# Mutating a minibinder against SsrA-binding protein

A phenylalanine on a strand of bacterial SsrA-binding protein, our target, is the landmark of this site: side chains from two binder helices gather around it. All structures and outcomes here come from computation, with no affinity measured.

Target sequence: MKSISENREARHLYEILETYECGIELKGTEVKSVRAGKVNLRDGFARFKNGELYLLNVHISPHETASTYFNHDPRRSRRLLMHRAELRKLVGKVNQKGLSLVPLKMYFKGDWVKVLIGLGQGKKLHDKRQTLKERQEKREMERAVKHQD

Starting binder: DEEEEEEVSAEGQAAFARLKQLLQEAEEDADEELIERFLRVFRGYRRKFKGKGVQRRLQSLFIQFKRIISRQ

Computed backbone of the complex, before any changes:
């Protein structure tokens, strides 16, 4: 198993509940870039469309010598490949609890490129403005109770 | 102890408002064009604004976006 790219930010942003190893459909112009590790998983995510799973917003660098016509769109959506039974199970889980599917890493398994997809719940990021608003509302409510006269 | 507050420019405030508007549009129905527009705008702001607080808020909005479109 040989690592191609990792998404360390995703593990900070999400509590990862489950993981799924997927294949990925690549264009021929993408293969050399993938072997060179020219893949950025940051801010990537997966979603279902027409019963299939797609990986969005992942950057794979253009082929150095290919023309624009023959090259790939670096951030095109790409189909993820997994067993049908697993796919059905995953659909149900994603729909139920506001969970997200994020790429954790990309690697070679033999001659095949695999993507580890994490099913995760977004951690409570401290939005200081929202936290301050909640504290202010709590304080205002407490003041109203104490100063009712 | 109060949490650290980071200064957000008028430009940063406008960026958050623009992304929030796209989130509201996505709540009804997010087609491919809307998703691509959000992602393009989000990537631009991630590159442009470097503050730790701005980056955390951008990621919070992105998490909300992903949650909204996964329900569709």
């Amino acid at each position: 198993m040989k690592s191609i790219s990792e998404n360390r930010e995703a593990r900070h942003l999400y509590e990862i509940l489950e993981t799924y190893e997927c294949g990925i459909e690549l264009k021929g112009t993408e293969v050399k870039s993938v072997r060179a590790g020219k893949v950025n998983l940051r801010d990537g995510f997966a979603r279902f469309k027409n019963g299939e799973l797609y990986l969005l917003n992942v950057h794979i660098s253009p082929h150095e010598t290919a023309s624009t016509y023959f090259n790939h769109d670096p951030r095109r959506s790409r189909r993820l490949l997994m067993h049908r039974a697993e796919l059905r199970k995953l659909v149900g889980k994603v729909n139920q609890k506001g969970l997200s599917l994020v790429p954790l890493k990309m690697y070679f398994k033999g001659d095949w490129v695999k993507v580890l997809i994490g099913l995760g719940q977004g951690k409570k990021l401290h939005d200081k403005r929202q936290t301050l608003k909640e504290r202010q509302e709590k304080r205002e409510m407490e003041r109203a109770v104490k100063h009712q006269d | 102890d109060e949490e650290e507050e980071e200064e957000v420019s008028a430009e940063g405030q406008a960026a958050f408002a623009r992304l929030k508007q796209l989130l509201q549009e996505a709540e009804e129905d997010a087609d491919e064009e809307l998703i691509e527009r959000f992602l393009r705008v989000f990537r631009g702001y991630r590159r442009k604004f470097k503050g730790k607080g701005v980056q955390r808020r951008l990621q919070s909005l992105f998490i909300q976006f992903k949650r909204i479109i996964s329900r569709q």

Each mutant is built on and compared with the baseline, the best design so far.

## E5F/I35V

Under E5F/I35V, the interface is predicted to weaken. On binder helix 2, Ile35 rests against target Arg47, while the shorter valine only grazes target Phe45, Arg47 and Leu56, and the binder repositions. Loop position 5 has no lasting contact either way, so reduced packing is a plausible cause. The start remains the baseline.

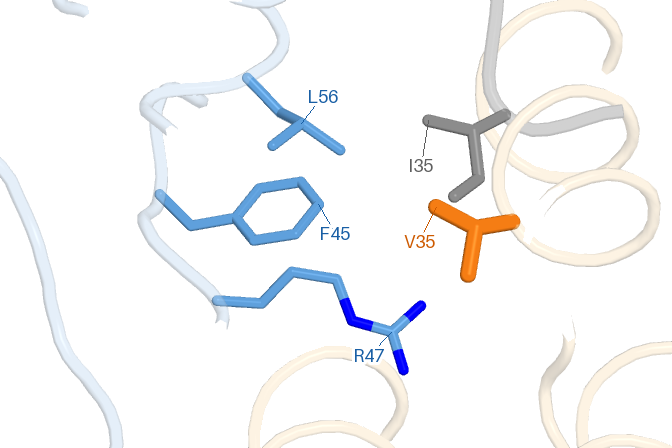
I35V beside target Phe45, Arg47 and Leu56, with the old side chain gray, the new one orange and target residues blue. Each close-up shows one of several predicted models, with close polar atoms joined by dashes; the text follows the consensus of the predictions, so the two can differ.

## E4D/E33A/K66Q

Should E4D/E33A/K66Q be made, recognition of the target is expected to improve greatly. On binder helix 3, Gln66 keeps the lysine's hydrogen bond to target Tyr14 and contact with target Phe45, and adds a hydrogen bond to target Ser100 as the binder resettles. A neutral amide probably suits these uncharged neighbours. Binder positions 4 and 33 lie off the interface, though they may contribute. All three mutations carry forward.

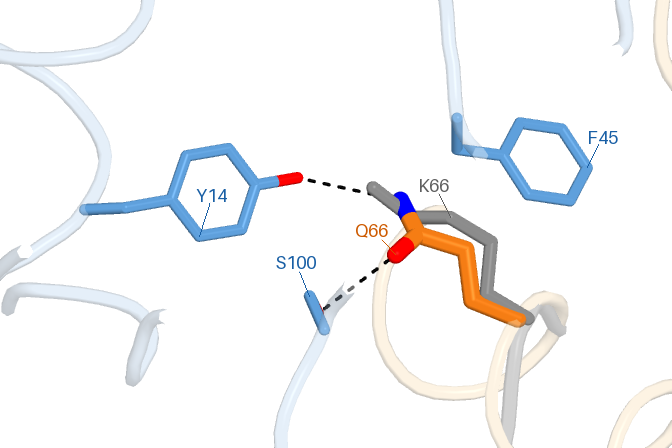
K66Q near target Tyr14, Phe45 and Ser100, with the old binder overlaid on the new pose.

## R46K/S70L

The thing to know about R46K/S70L is that it strengthens the modelled interaction. Near the end of binder helix 3, Ser70 hardly reaches the target, whereas leucine nestles against target Phe48, Val94, Ser100 and Leu101. Covering this largely hydrophobic patch is the likelier explanation, since binder Lys46 retains the arginine's salt bridge to target Asp43. Both mutations join the baseline.

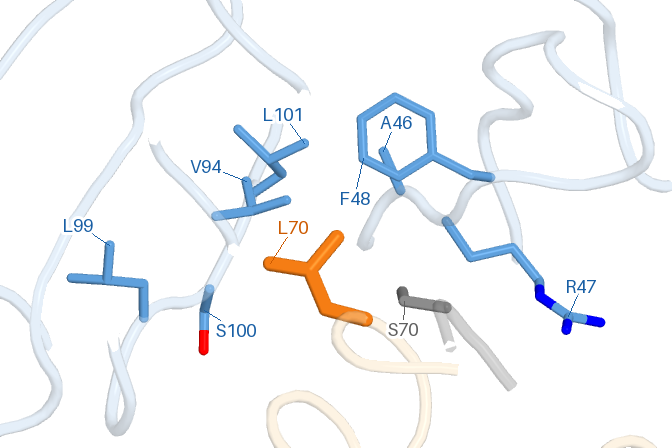
S70L among target Phe48, Val94, Ser100 and Leu101.

## F62D/R71H

For F62D/R71H, the predicted consequence is much worse binding. In baseline helix 3, Phe62 lies against target Asp43 and Phe45, and Arg71 against target Lys97. The mutant cannot be placed reliably, so its contacts are unknown. Exchanging an aromatic ring for a negative charge beside target Asp43 could cost packing and add repulsion. Neither mutation is kept.

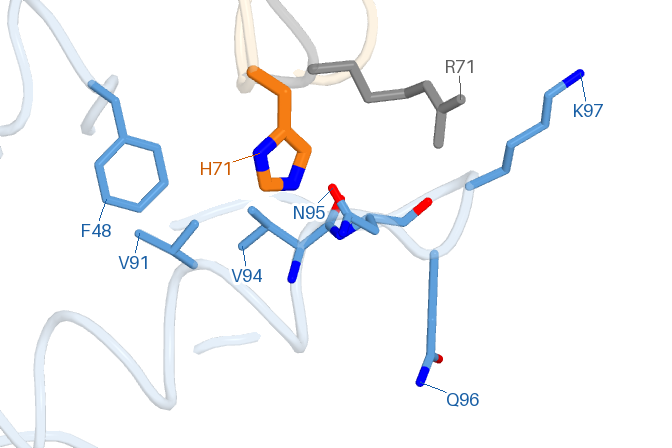
R71H overlaid on the earlier design's pose, near target Val94, Asn95, Gln96 and Lys97.

## I35F/I63Y/L70T

With I35F/I63Y/L70T, the binder's computed hold loosens sharply. Binder Thr70 merely brushes target Val94, giving up the leucine's hydrophobic contacts, and binder Phe35 makes less contact with target Arg47 than isoleucine does. Binder Tyr63 stays against target Tyr14, reaches target Gly122 and hydrogen-bonds to the backbone of target Leu13. The lost packing seems to outweigh these additions, and the baseline stands.

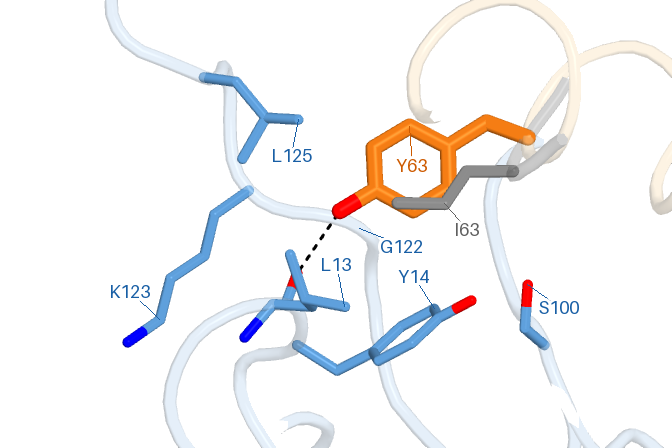
I63Y beside target Leu13, Tyr14 and Gly122.

## R67A/I69V

Under R67A/I69V, the interface is predicted to become stronger. Both helix 3 side chains shrink but keep their partners: binder Ala67 meets target Gly98, and binder Val69 meets target Arg47. The binder adjusts, its Ala30 backbone hydrogen-bonding to target Arg47 and its Leu70 reaching target Leu99. Less bulk may allow a closer fit. Both mutations carry forward.

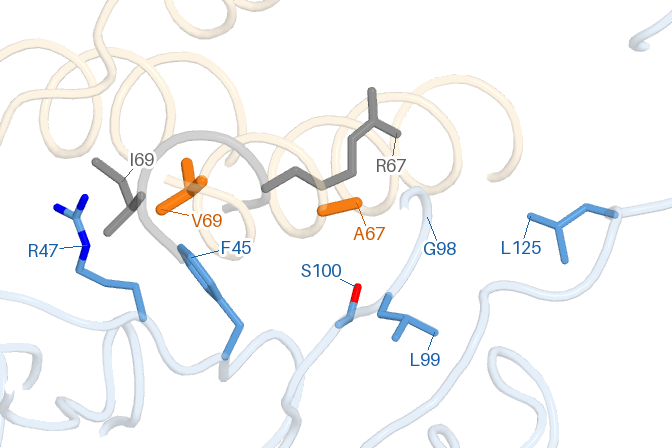
R67A/I69V with target Phe45, Arg47, Gly98 and Leu99.

## I35Q/I63F/R71Q

Should I35Q/I63F/R71Q be made, recognition is expected to deteriorate. Binder Gln35 turns a glancing contact with target Arg47 into a hydrogen bond, and binder Phe63 extends beyond target Tyr14 to Leu13 and Gly122. Binder Gln71 trades contact with target Lys97 for hydrogen bonds to the target backbone from Val94 to Gln96. Meanwhile, binder Leu39 leaves target Asn57, and binder Gln59 loses its hydrogen bond to target Asp43. The new polar contacts may not repay the cost of shedding water. The baseline stays.

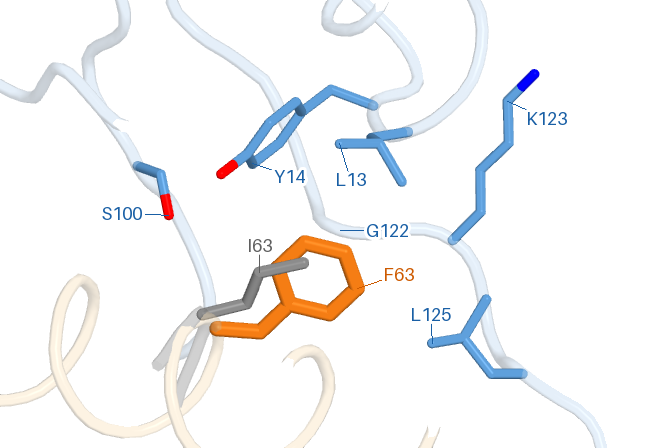
I63F beside target Leu13, Tyr14 and Gly122.

## R57H/F65Q

The thing to know about R57H/F65Q is that it weakens the predicted interaction. On binder helix 3, His57 gains a contact with target Arg129 that arginine lacks, while Gln65 skims target Phe45 just as phenylalanine does. The binder moves, but the contacts do not explain the decline. Both mutations are dropped.

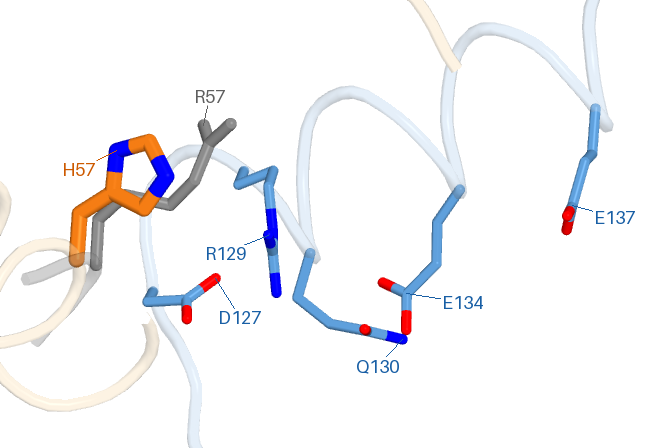
R57H near target Asp127, Arg129 and Gln130.

## V8I/Q66R

For V8I/Q66R, the computed result is worse binding. Binder Arg66 keeps the hydrogen bond to target Tyr14 and adds a salt bridge to target Asp43, plus bonds to the nearby target backbone. However, it abandons target Ser100, and binder Phe42 comes away from target Asp43. With loop position 8 outside the interface, this suggests again that glutamine fits here better than a long, positive side chain. The baseline is retained.

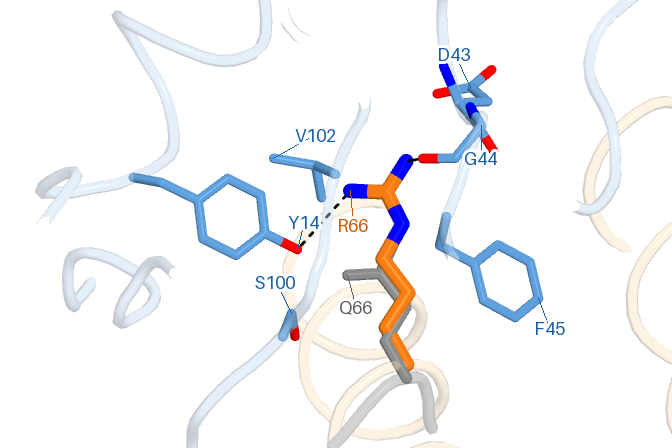
Q66R among target Tyr14, Asp43, Phe45 and Ser100.

## V8W/V69Y

With V8W/V69Y, the binder's modelled hold loosens. Binder Trp8 finds no lasting partner, and Tyr69, like valine, leans on target Arg47. Yet the binder moves, losing its hydrogen bonds from Ala30 to target Arg47 and from Gln59 to target Asp43, along with its Arg71 contact. The large ring may prevent close seating. Neither mutation is kept.

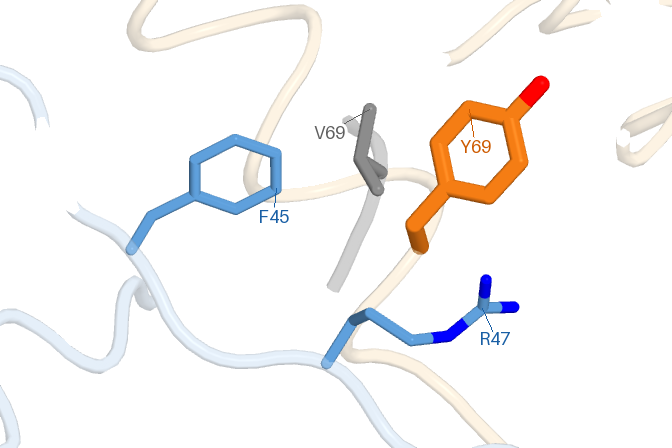
V69Y beside target Phe45 and Arg47.

## E2D/E3D

Under E2D/E3D, the predicted interface becomes neither appreciably stronger nor weaker. Both binder loop residues shorten but stay acidic. Position 2 remains unengaged, and position 3 loses contact with target Lys128, which appears dispensable. The baseline does not change.

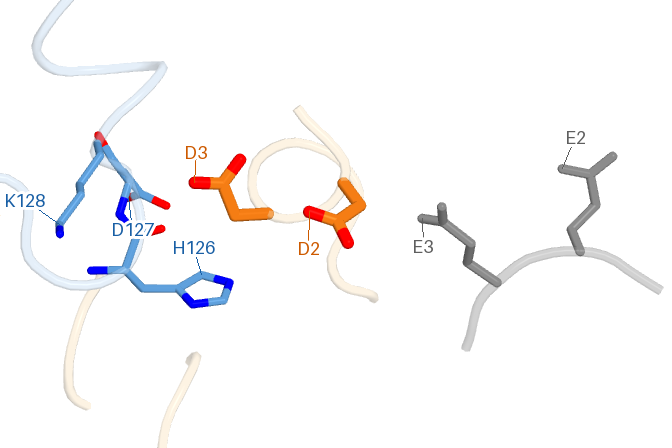
E2D/E3D near target His126, Asp127 and Lys128, with the old binder overlaid on the new pose.

## E2D/E32D/F65M

Should E2D/E32D/F65M be made, recognition is expected to continue much as before. On binder helix 2, Glu32 forms salt bridges with target Arg47 and Lys49; aspartate keeps only the latter. Binder Met65 meets target Phe45 more fully than phenylalanine does, and binder Asp2 grazes target Lys128. Small gains and losses may cancel, and none of these mutations is adopted.

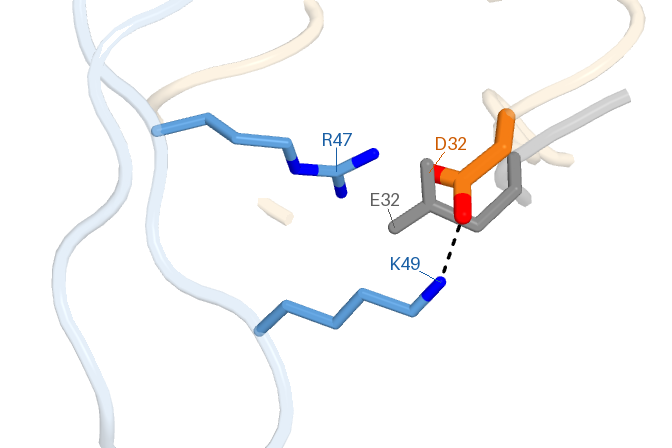
E32D with target Arg47 and Lys49.

## E32D/F42H

The thing to know about E32D/F42H is that it leaves the computed interaction about the same. Here binder Asp32 maintains both salt bridges, suggesting that charge matters more than length. Further along helix 2, His42 loses the phenylalanine's contact with target Asp43 at little apparent cost. The baseline stays.

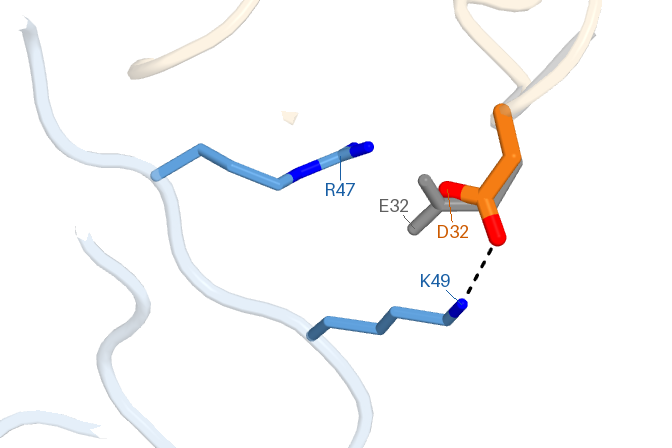
E32D beside target Arg47 and Lys49.

## E6D/F62W/R71K

For E6D/F62W/R71K, predicted binding worsens greatly. Binder Trp62 still lies against target Asp43 and Phe45, but binder Phe42 and Gln59 lose their interactions with that aspartate, perhaps because the larger ring crowds the area. Binder Lys71 only brushes target Lys97, where arginine rests firmly, and loop position 6 stays clear of the target. Either helix 3 mutation could be responsible, and all three are discarded.

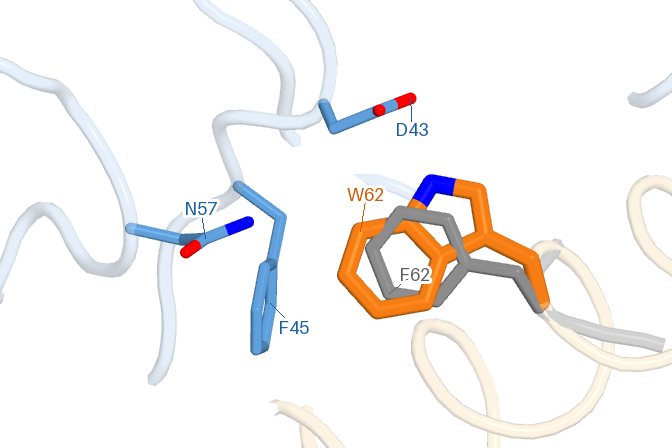
F62W near target Asp43, Phe45 and Asn57.

## E6M/F16T/R56L

With E6M/F16T/R56L, the binder's predicted hold is essentially unchanged. On helix 3, position 56 exchanges a salt bridge to target Asp127 for hydrophobic contact with target Leu125, possibly an even trade. Binder positions 6, in a loop, and 16, on helix 1, remain outside the interface. The baseline is retained.

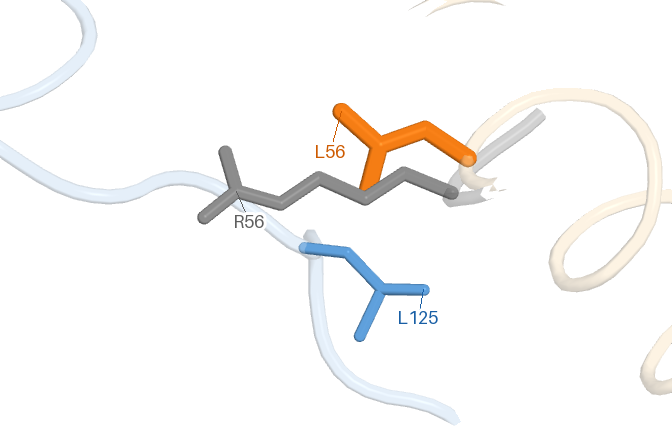
R56L beside target Leu125, with the old binder overlaid on the new pose.

## V8I/E32R/R71K

Under V8I/E32R/R71K, the interface is predicted to become far weaker. No trustworthy complex emerges, so we can reason only from baseline contacts. Binder Val8 has no regular partner, but Glu32 pairs with target Arg47 and Lys49, which would probably repel an arginine. Altering binder Arg71, next to target Lys97, may add to the loss. The mutant is set aside.

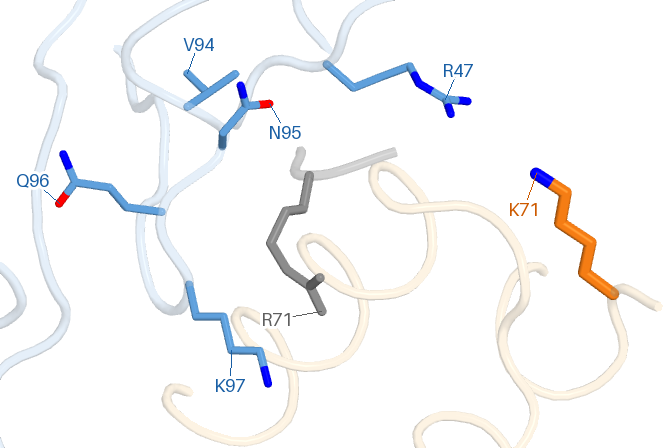
R71K overlaid on the earlier design's pose, near target Val94, Asn95, Gln96 and Lys97.

## The resulting design and what the target wants

The best design carries E4D/E33A/R46K/K66Q/R67A/I69V/S70L. Its interface is confidently modelled, and it is predicted to bind far better than the start.

Final sequence: DEEDEEEVSAEGQAAFARLKQLLQEAEEDADEALIERFLRVFRGYKRKFKGKGVQRRLQSLFIQFQAIVLRQ

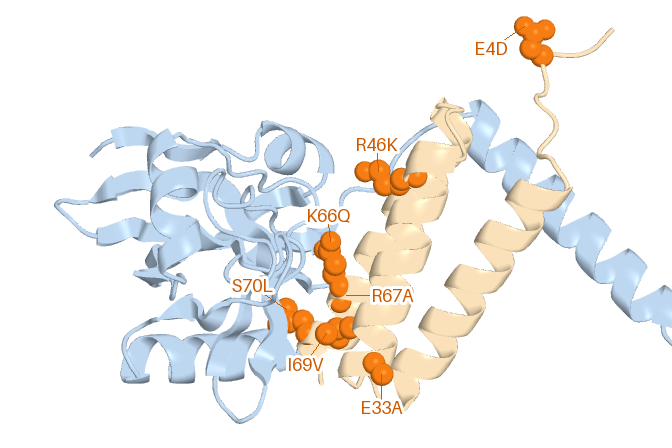
The final complex, with the target pale blue, the binder pale orange and side chains that differ from the start as orange spheres.

The predictions favor an interface carried mainly by binder helix 3. They point to leucine at 70 for the hydrophobic patch around target Phe48, Val94 and Leu101, glutamine at 66 to link target Tyr14 and Ser100, and phenylalanine at 62 against target Phe45. They also favor compact side chains at binder positions 67 and 69, and keeping Ile35, Ile63 and Arg71. On helix 2, an acid at 32 complements target Arg47 and Lys49, while a base at 46 pairs with target Asp43.

In the binder, the predictions discourage positive charge at 32 or 66, a small polar residue at 70, aspartate or tryptophan at 62, and a bulky ring at 69. Extra contacts alone do not ensure better predicted binding. Because every mutant combines mutations, each preference at a single position remains an inference.